# Fitting a minibinder to FliW

A glutamate on a loop of FliW, a bacterial flagellar assembly factor, places a negative charge beside a patch of valines, alanines and leucine. A 91-residue minibinder meets both the charge and the patch with two helices. All structures and binding effects described here are computed, not measured in a laboratory.

FliW sequence: MSMPKQSQQPATGSLEVAPGREPVEIVFPFGLVGCPEWRRFAFVAPDEAPGLAVLQSLDNEGVAFVLVEVEDLVPDFLATLSPEDLGLLQALGLGRDPSVRLYCTLSVHADDSVTANLLGPLVLDFGRGCGSQVVLSGSPWSTRHPVAPAGK

Starting binder: MERNVTLHLGPPFSIKVRESDSEEYSFLYNIGFIIRLLYFEYREEGLSEEEVFKKFERFLDSVFEVIPGIEDFSFEPGESDDYNLYVEFRR

Here is the predicted structure of the unmutated complex.
């Protein structure tokens, strides 16, 4: 299932199928939407919380995100997308390369609700050590998709 | 200067942030809420409290390895069935 992690400088030819609990560096060549300067991140996904991960910026120490794997929130997510949006994700390897996974950021709001940004999910290519934020503007998803109400 | 954050995770779960110097701790707040949600999910799946807190300790060991400035953390019993996540920052 998971592959042993090789030395992680921009790994060329590394066979990383899925990340484990060891931190890995992920480079976003174009940064995040609105923040092109946030390019280098440390990613960790401990087994104790399957589908949950943390993405810590190496360019700005004050920036970190809690991520969840999109399929854990919306089973069959790819089937909900417009053909154009699905094509964008597939061009990045999603659905073809098991080392490419789809995550979204979580936010906790003042009323203790939790939402997920399903409009701008993150495509992480663990085989190449790179990522992209993709805006799915042709599909019915929002930046504040409800995940959990207060109390549960 | 030392900065300490305490997240109160007891039942009923609530989050209280105590700081000597108020700054941006939104990530820790988000982590605390996520752990609170996972607590309920794991208990419904049948894990004991001890098993859940051991999972959280292993989880936070990995997460805090990549977050700069963390000196230490611990889960400590609160006063009334409550648990606190105590995070100590360097400097």
């Amino acid at each position: 299932m998971s592959m042993p992690k090789q030395s992680q400088q921009p790994a060329t030819g590394s066979l990383e199928v899925a990340p484990g609990r060891e931190p890995v560096e992920i480079v976003f060549p174009f940064g995040l939407v609105g923040c092109p300067e946030w390019r280098r991140f440390a990613f960790v996904a401990p087994d104790e919380a399957p589908g949950l991960a943390v993405l810590q910026s190496l360019d700005n120490e004050g920036v970190a995100f809690v991520l969840v794997e999109v399929e854990d929130l919306v089973p069959d997510f790819l089937a909900t997308l417009s053909p154009e949006d699905l094509g964008l994700l597939q061009a990045l390897g999603l659905g073809r390369d098991p080392s490419v996974r789809l995550y979204c950021t979580l936010s906790v709001h003042a009323d203790d609700s939790v939402t997920a940004n399903l409009l701008g999910p993150l495509v992480l290519d663990f085989g190449r050590g790179c990522g992209s934020q993709v805006v799915l503007s042709g599909s019915p998803w929002s930046t504040r998709h409800p995940v959990a109400p207060a109390g549960k | 200067m030392e900065r300490n954050v305490t997240l109160h995770l007891g039942p009923p779960f609530s989050i209280k942030v105590r700081e000597s110097d108020s700054e941006e701790y939104s990530f820790l707040y988000n982590i605390g809420f996520i752990i609170r949600l996972l607590y309920f999910e794991y208990r419904e799946e049948g894990l004991s409290e001890e098993e859940v807190f051991k999972k959280f300790e292993r989880f936070l060991d990995s997460v805090f390895e990549v977050i700069p400035g963390i000196e230490d953390f611990s889960f400590e019993p609160g006063e009334s069935d409550d648990y606190n996540l105590y995070v100590e920052f360097r400097r």

Each design is made from the best one so far, called the parent, and is compared with it.

## Helix 2 and the chain beyond it

R58Y replaces binder Arg58, which forms a salt bridge with target Glu48 and lies near the like-charged target Arg21. The design is a poorer predicted binder and is set aside. It has no reliable modelled pose, but losing the charge pair is a plausible cause.

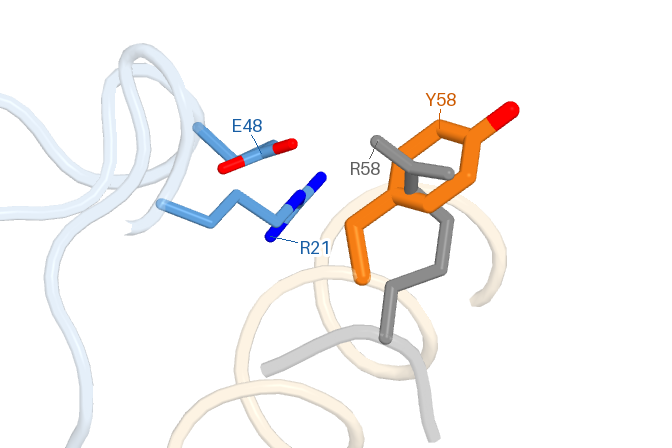
R58Y beside target Arg21 and Glu48, with the old side chain gray, the new one orange and target residues blue. Each close-up shows one of several predicted models, with close polar atoms joined by dashes; only those that persist from model to model count as bonds in the text.

E44K/P68T changes binder Glu44, which has no lasting contact with FliW, and binder Pro68, a loop residue resting against target Gln56 and Glu61. The pair is computed to be unfavorable and is dropped. The model cannot place this binder with confidence, and neither substitution can be blamed alone.

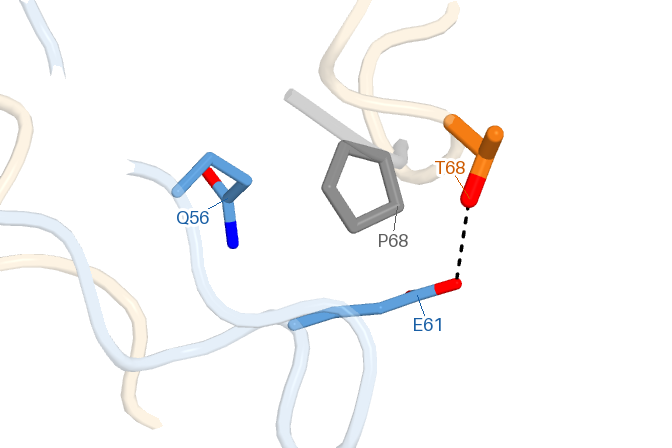
P68T with target Gln56 and Glu61.

F73Y adds a hydroxyl to binder Phe73, a strand residue that does not consistently touch the target. The substitution is predicted to be deleterious, so the starting design remains the parent. No dependable pose emerges, and the contacts do not explain the loss.

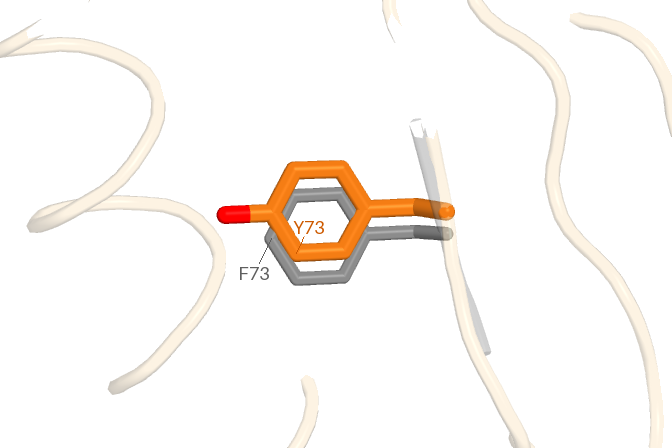
F73Y laid onto the parent's pose, with no target residue close enough to draw.

V66I enlarges binder Val66, which sits on helix 2 against target Pro23, Ala42 and Val44. This design is a better predicted binder and becomes the parent. Isoleucine keeps those neighbours and also reaches target Val54 and Gln56, suggesting that its extra carbon fills spare room.

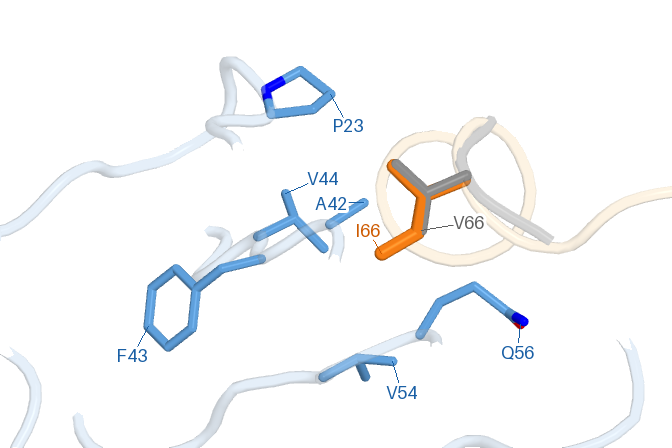
V66I among target Pro23, Ala42, Val44, Val54 and Gln56.

I66W/P68Q puts tryptophan into that same hollow and replaces the binder proline lying on target Gln56 and Glu61. By the model, the design is far less likely to bind, and it is discarded. Its pose is uncertain. Tryptophan may be too large, or the loop may need proline's rigidity; the effects cannot be separated.

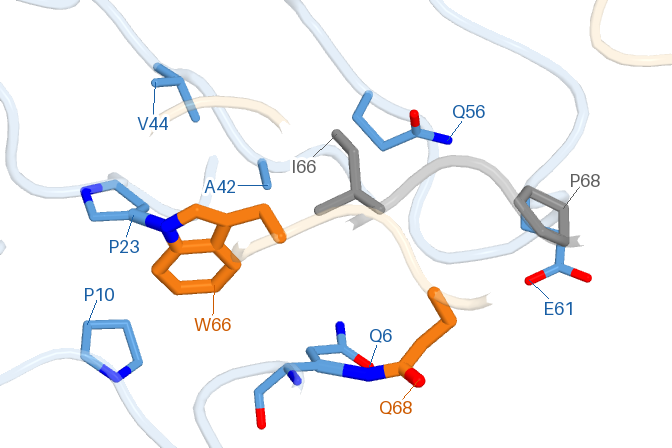
I66W/P68Q with target residues including Pro23, Ala42, Val44, Gln56 and Glu61.

## Polar positions on the two helices

R36E reverses the charge of binder Arg36, on helix 1, which has no stable partner on FliW. The substitution is predicted to be severely damaging and is not kept. No trustworthy pose results. Longer-range electrostatics or the binder's own fold could be involved, but direct contacts offer no explanation.

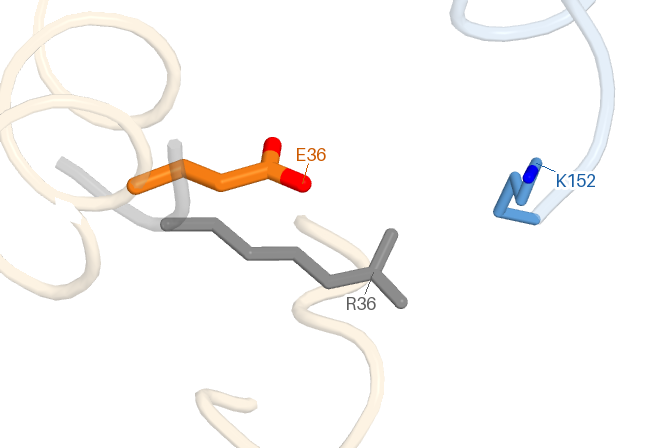
R36E with target Lys152.

R58A trims binder Arg58, which pairs with target Glu48 and, in this parent, makes a backbone hydrogen bond to target Arg21. The change is computed to be unfavorable, and the parent stands. Although the pose is unresolved, both a large and a small neutral replacement have now fared worse, which points to the charge.

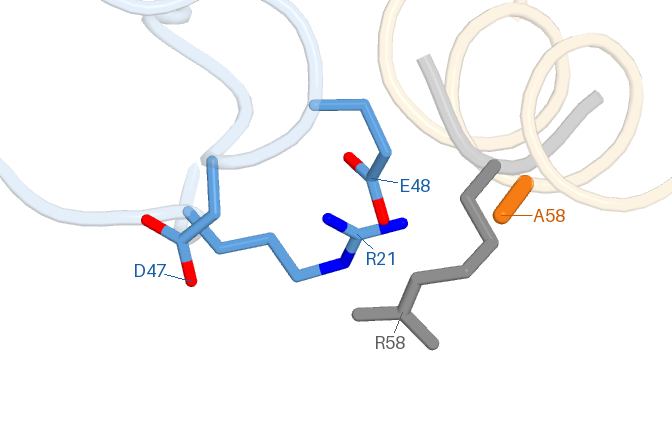
R58A with target Arg21, Asp47 and Glu48.

N30E alters binder Asn30, on helix 1, which touches target Val66 and Val108. The substitution is predicted to be beneficial and is carried forward. Glutamate adds contacts with target Leu106 and Ser107 and a hydrogen bond to the backbone of target Val108, so its longer reach probably anchors the helix to that strand. Meanwhile, binder Phe33 leaves target Val108, and binder Ser62 loses its hydrogen bond to target Arg21.

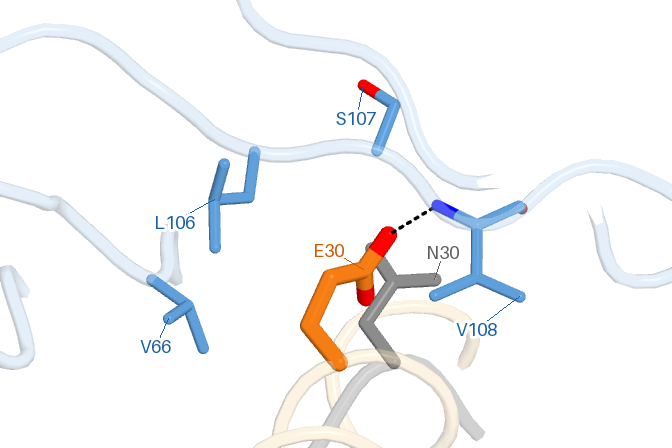
N30E with target Val66, Leu106, Ser107 and Val108.

E65K reverses the charge of binder Glu65, a helix 2 residue without a persistent target contact. It is predicted to be neutral, and the parent is unchanged. Lysine finds no regular partner either, although binder Ser62 regains its bond to target Arg21.

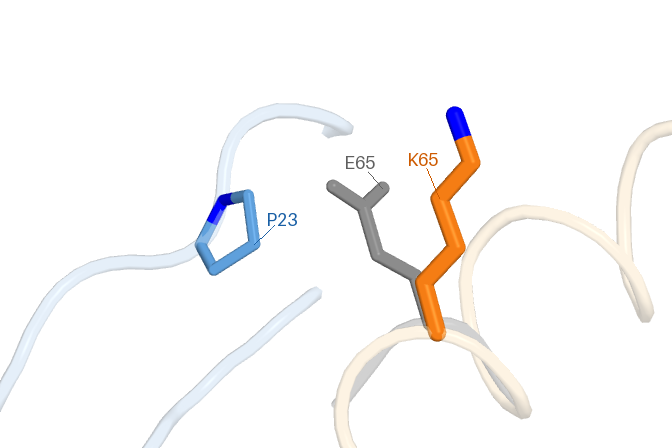
E65K near target Pro23.

## The nonpolar middle of the interface

I34F places an aromatic ring at binder Ile34, which lies on target Leu52 and Val66. The result is a poorer predicted binder, so isoleucine stays. The ring keeps both contacts and reaches target Leu106, while binder Phe33 shifts from that leucine to target Val108. Crowding may be the cost: touching more residues need not mean fitting better.

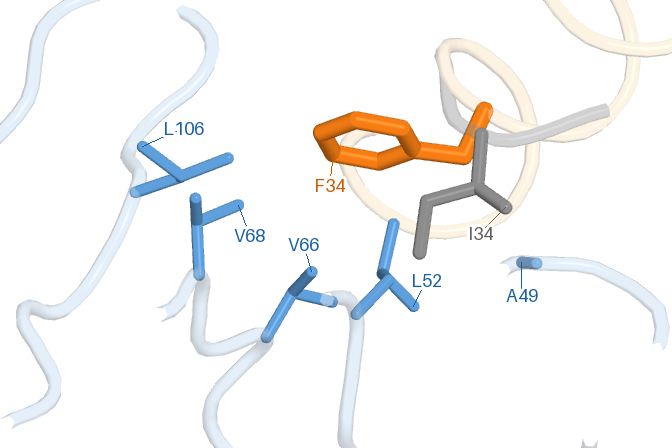
I34F among target Ala49, Leu52, Val66, Val68 and Leu106.

F59V shrinks binder Phe59, which covers target Pro46, Glu48 and Ala49. The substitution is predicted to be tolerated, with no clear gain, and is not adopted. Valine meets the same loop residues, so the ring appears dispensable. Nearby, binder Ile34 trades target Val66 for Leu106.

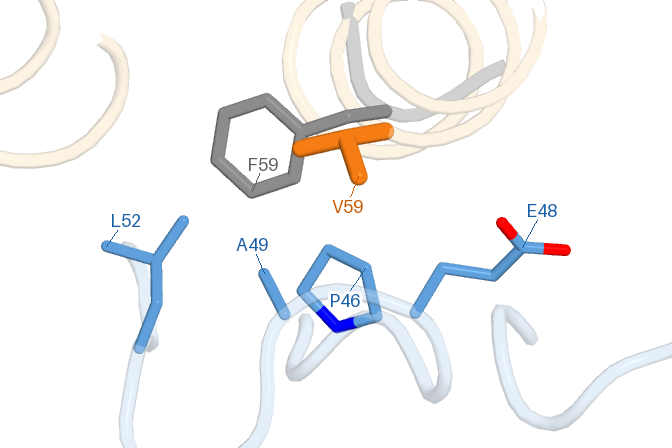
F59V with target Pro46, Glu48, Ala49 and Leu52.

## Around the rim

Y29R/E65K replaces binder Tyr29, which leans on target Val108, together with the unengaged binder Glu65. The pair is predicted to be advantageous, and both substitutions enter the parent. Arginine keeps the contact with target Val108, lysine remains unengaged, and binder Ser62 again bonds to target Arg21. Because E65K alone is neutral and restores that same bond, Y29R probably supplies the gain, alone or with the lysine. The contacts do not show how.

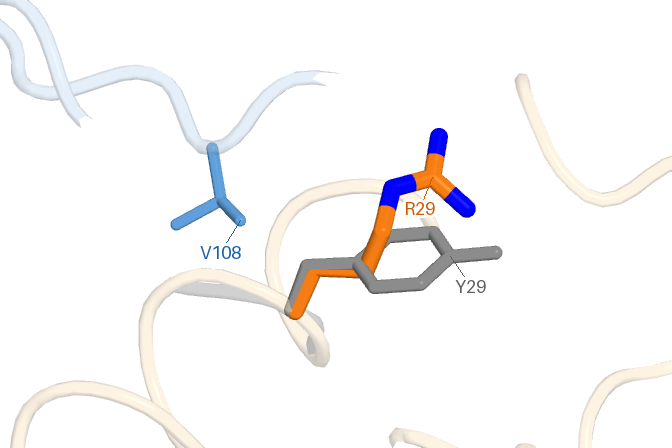
Y29R beside target Val108.

P68L exchanges binder Pro68, still against target Gln56 and Glu61, for leucine. The design is a much poorer predicted binder and is abandoned. The model settles on no convincing pose. This time the proline is changed alone, supporting the idea that its compact, rigid ring shapes the loop after helix 2.

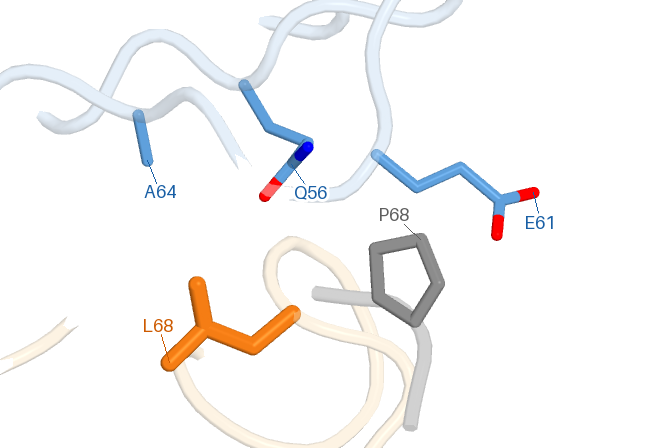
P68L laid onto the parent's pose, with target Gln56, Glu61 and Ala64.

E45N removes the charge of binder Glu45, on helix 1, which makes no sustained contact with FliW. Predicted binding is about the same, and glutamate is retained. Asparagine is equally uninvolved, which probably explains the indifference.

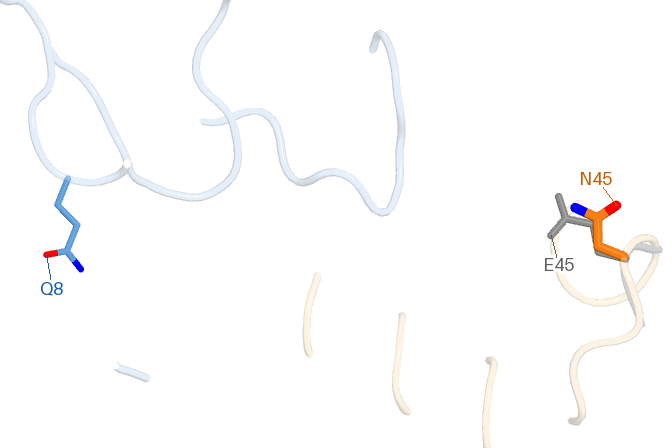
E45N with target Gln8.

E24M replaces binder Glu24, which only grazes target Gly62 from the start of helix 1. The substitution is computed to be favorable and is kept. Methionine lies along target Gly62, Val63 and Ala64, while binder Phe27 gains contacts with target Val54, Phe65 and Val66. A flexible nonpolar chain likely suits this surface better than a carboxylate and helps seat the helix.

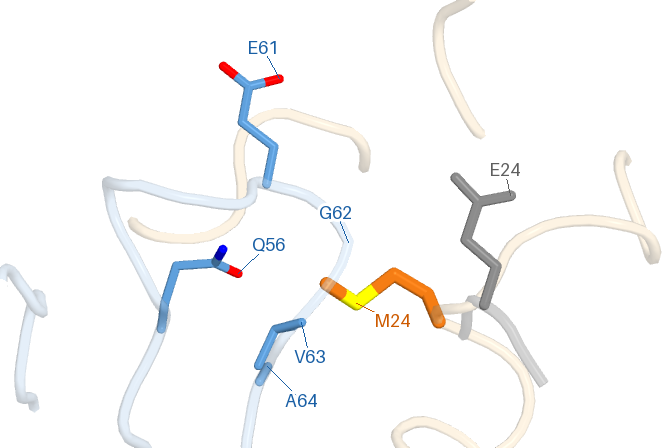
E24M, with the old binder laid onto the new pose, beside target Gln56, Glu61, Gly62, Val63 and Ala64.

S62T adds a methyl group to binder Ser62, which hydrogen-bonds to target Arg21 and touches target Pro46. The effect is predicted to be neutral, so serine stays. Threonine preserves both interactions and adds packing against target Arg21 and Val44, apparently with little net benefit.

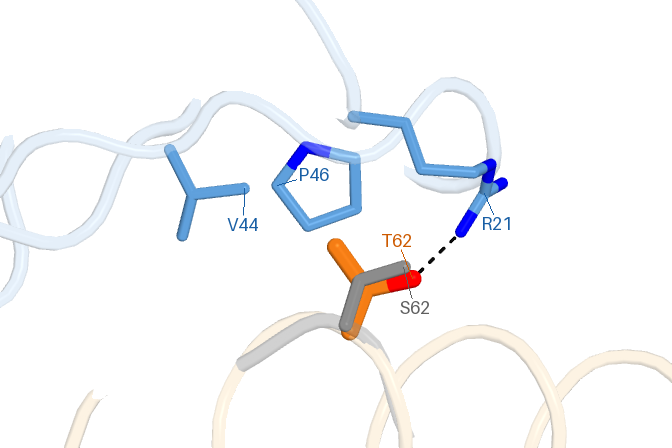
S62T with target Arg21, Val44 and Pro46.

## The whole interface

The best design carries E24M/Y29R/N30E/E65K/V66I. It is a far better predicted binder than the start, and its interface is modelled with confidence.

Final binder: MERNVTLHLGPPFSIKVRESDSEMYSFLREIGFIIRLLYFEYREEGLSEEEVFKKFERFLDSVFKIIPGIEDFSFEPGESDDYNLYVEFRR

In this complex, binder Arg29 also forms a salt bridge with target Asp112 and a hydrogen bond to the backbone of target His109. Binder Lys65 touches target Pro23, and binder Phe33 rests on target Val114, Val147 and Ala148.

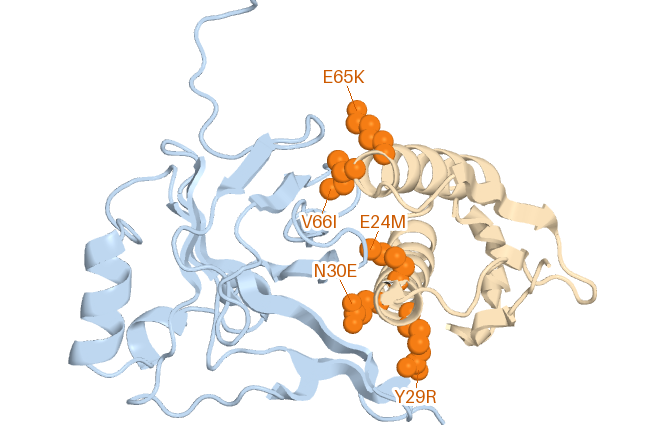
The final complex, with FliW pale blue, the binder pale orange and side chains that differ from the start as orange spheres.

The predictions favor well-sized nonpolar side chains over FliW's strands, bordered by polar anchors. On binder helix 1, that means methionine at 24, phenylalanine at 27 (never varied here) and isoleucine at 34. Glutamate at 30 reaches the backbone of target Val108, with arginine beside it at 29. On helix 2 and the following loop, the predictions favor arginine at 58 opposite target Glu48, isoleucine at 66 in the hollow by target Ala42 and Val44, and proline at 68.

Binder positions 45, 59, 62 and 65 accept the alternatives tried. The model disfavors neutral replacements for binder Arg58, phenylalanine at 34 and loss of binder Pro68; tryptophan at 66 is suspect but is tested only in a pair. It also disfavors R36E and F73Y, so a position without a lasting target contact is not automatically free to change.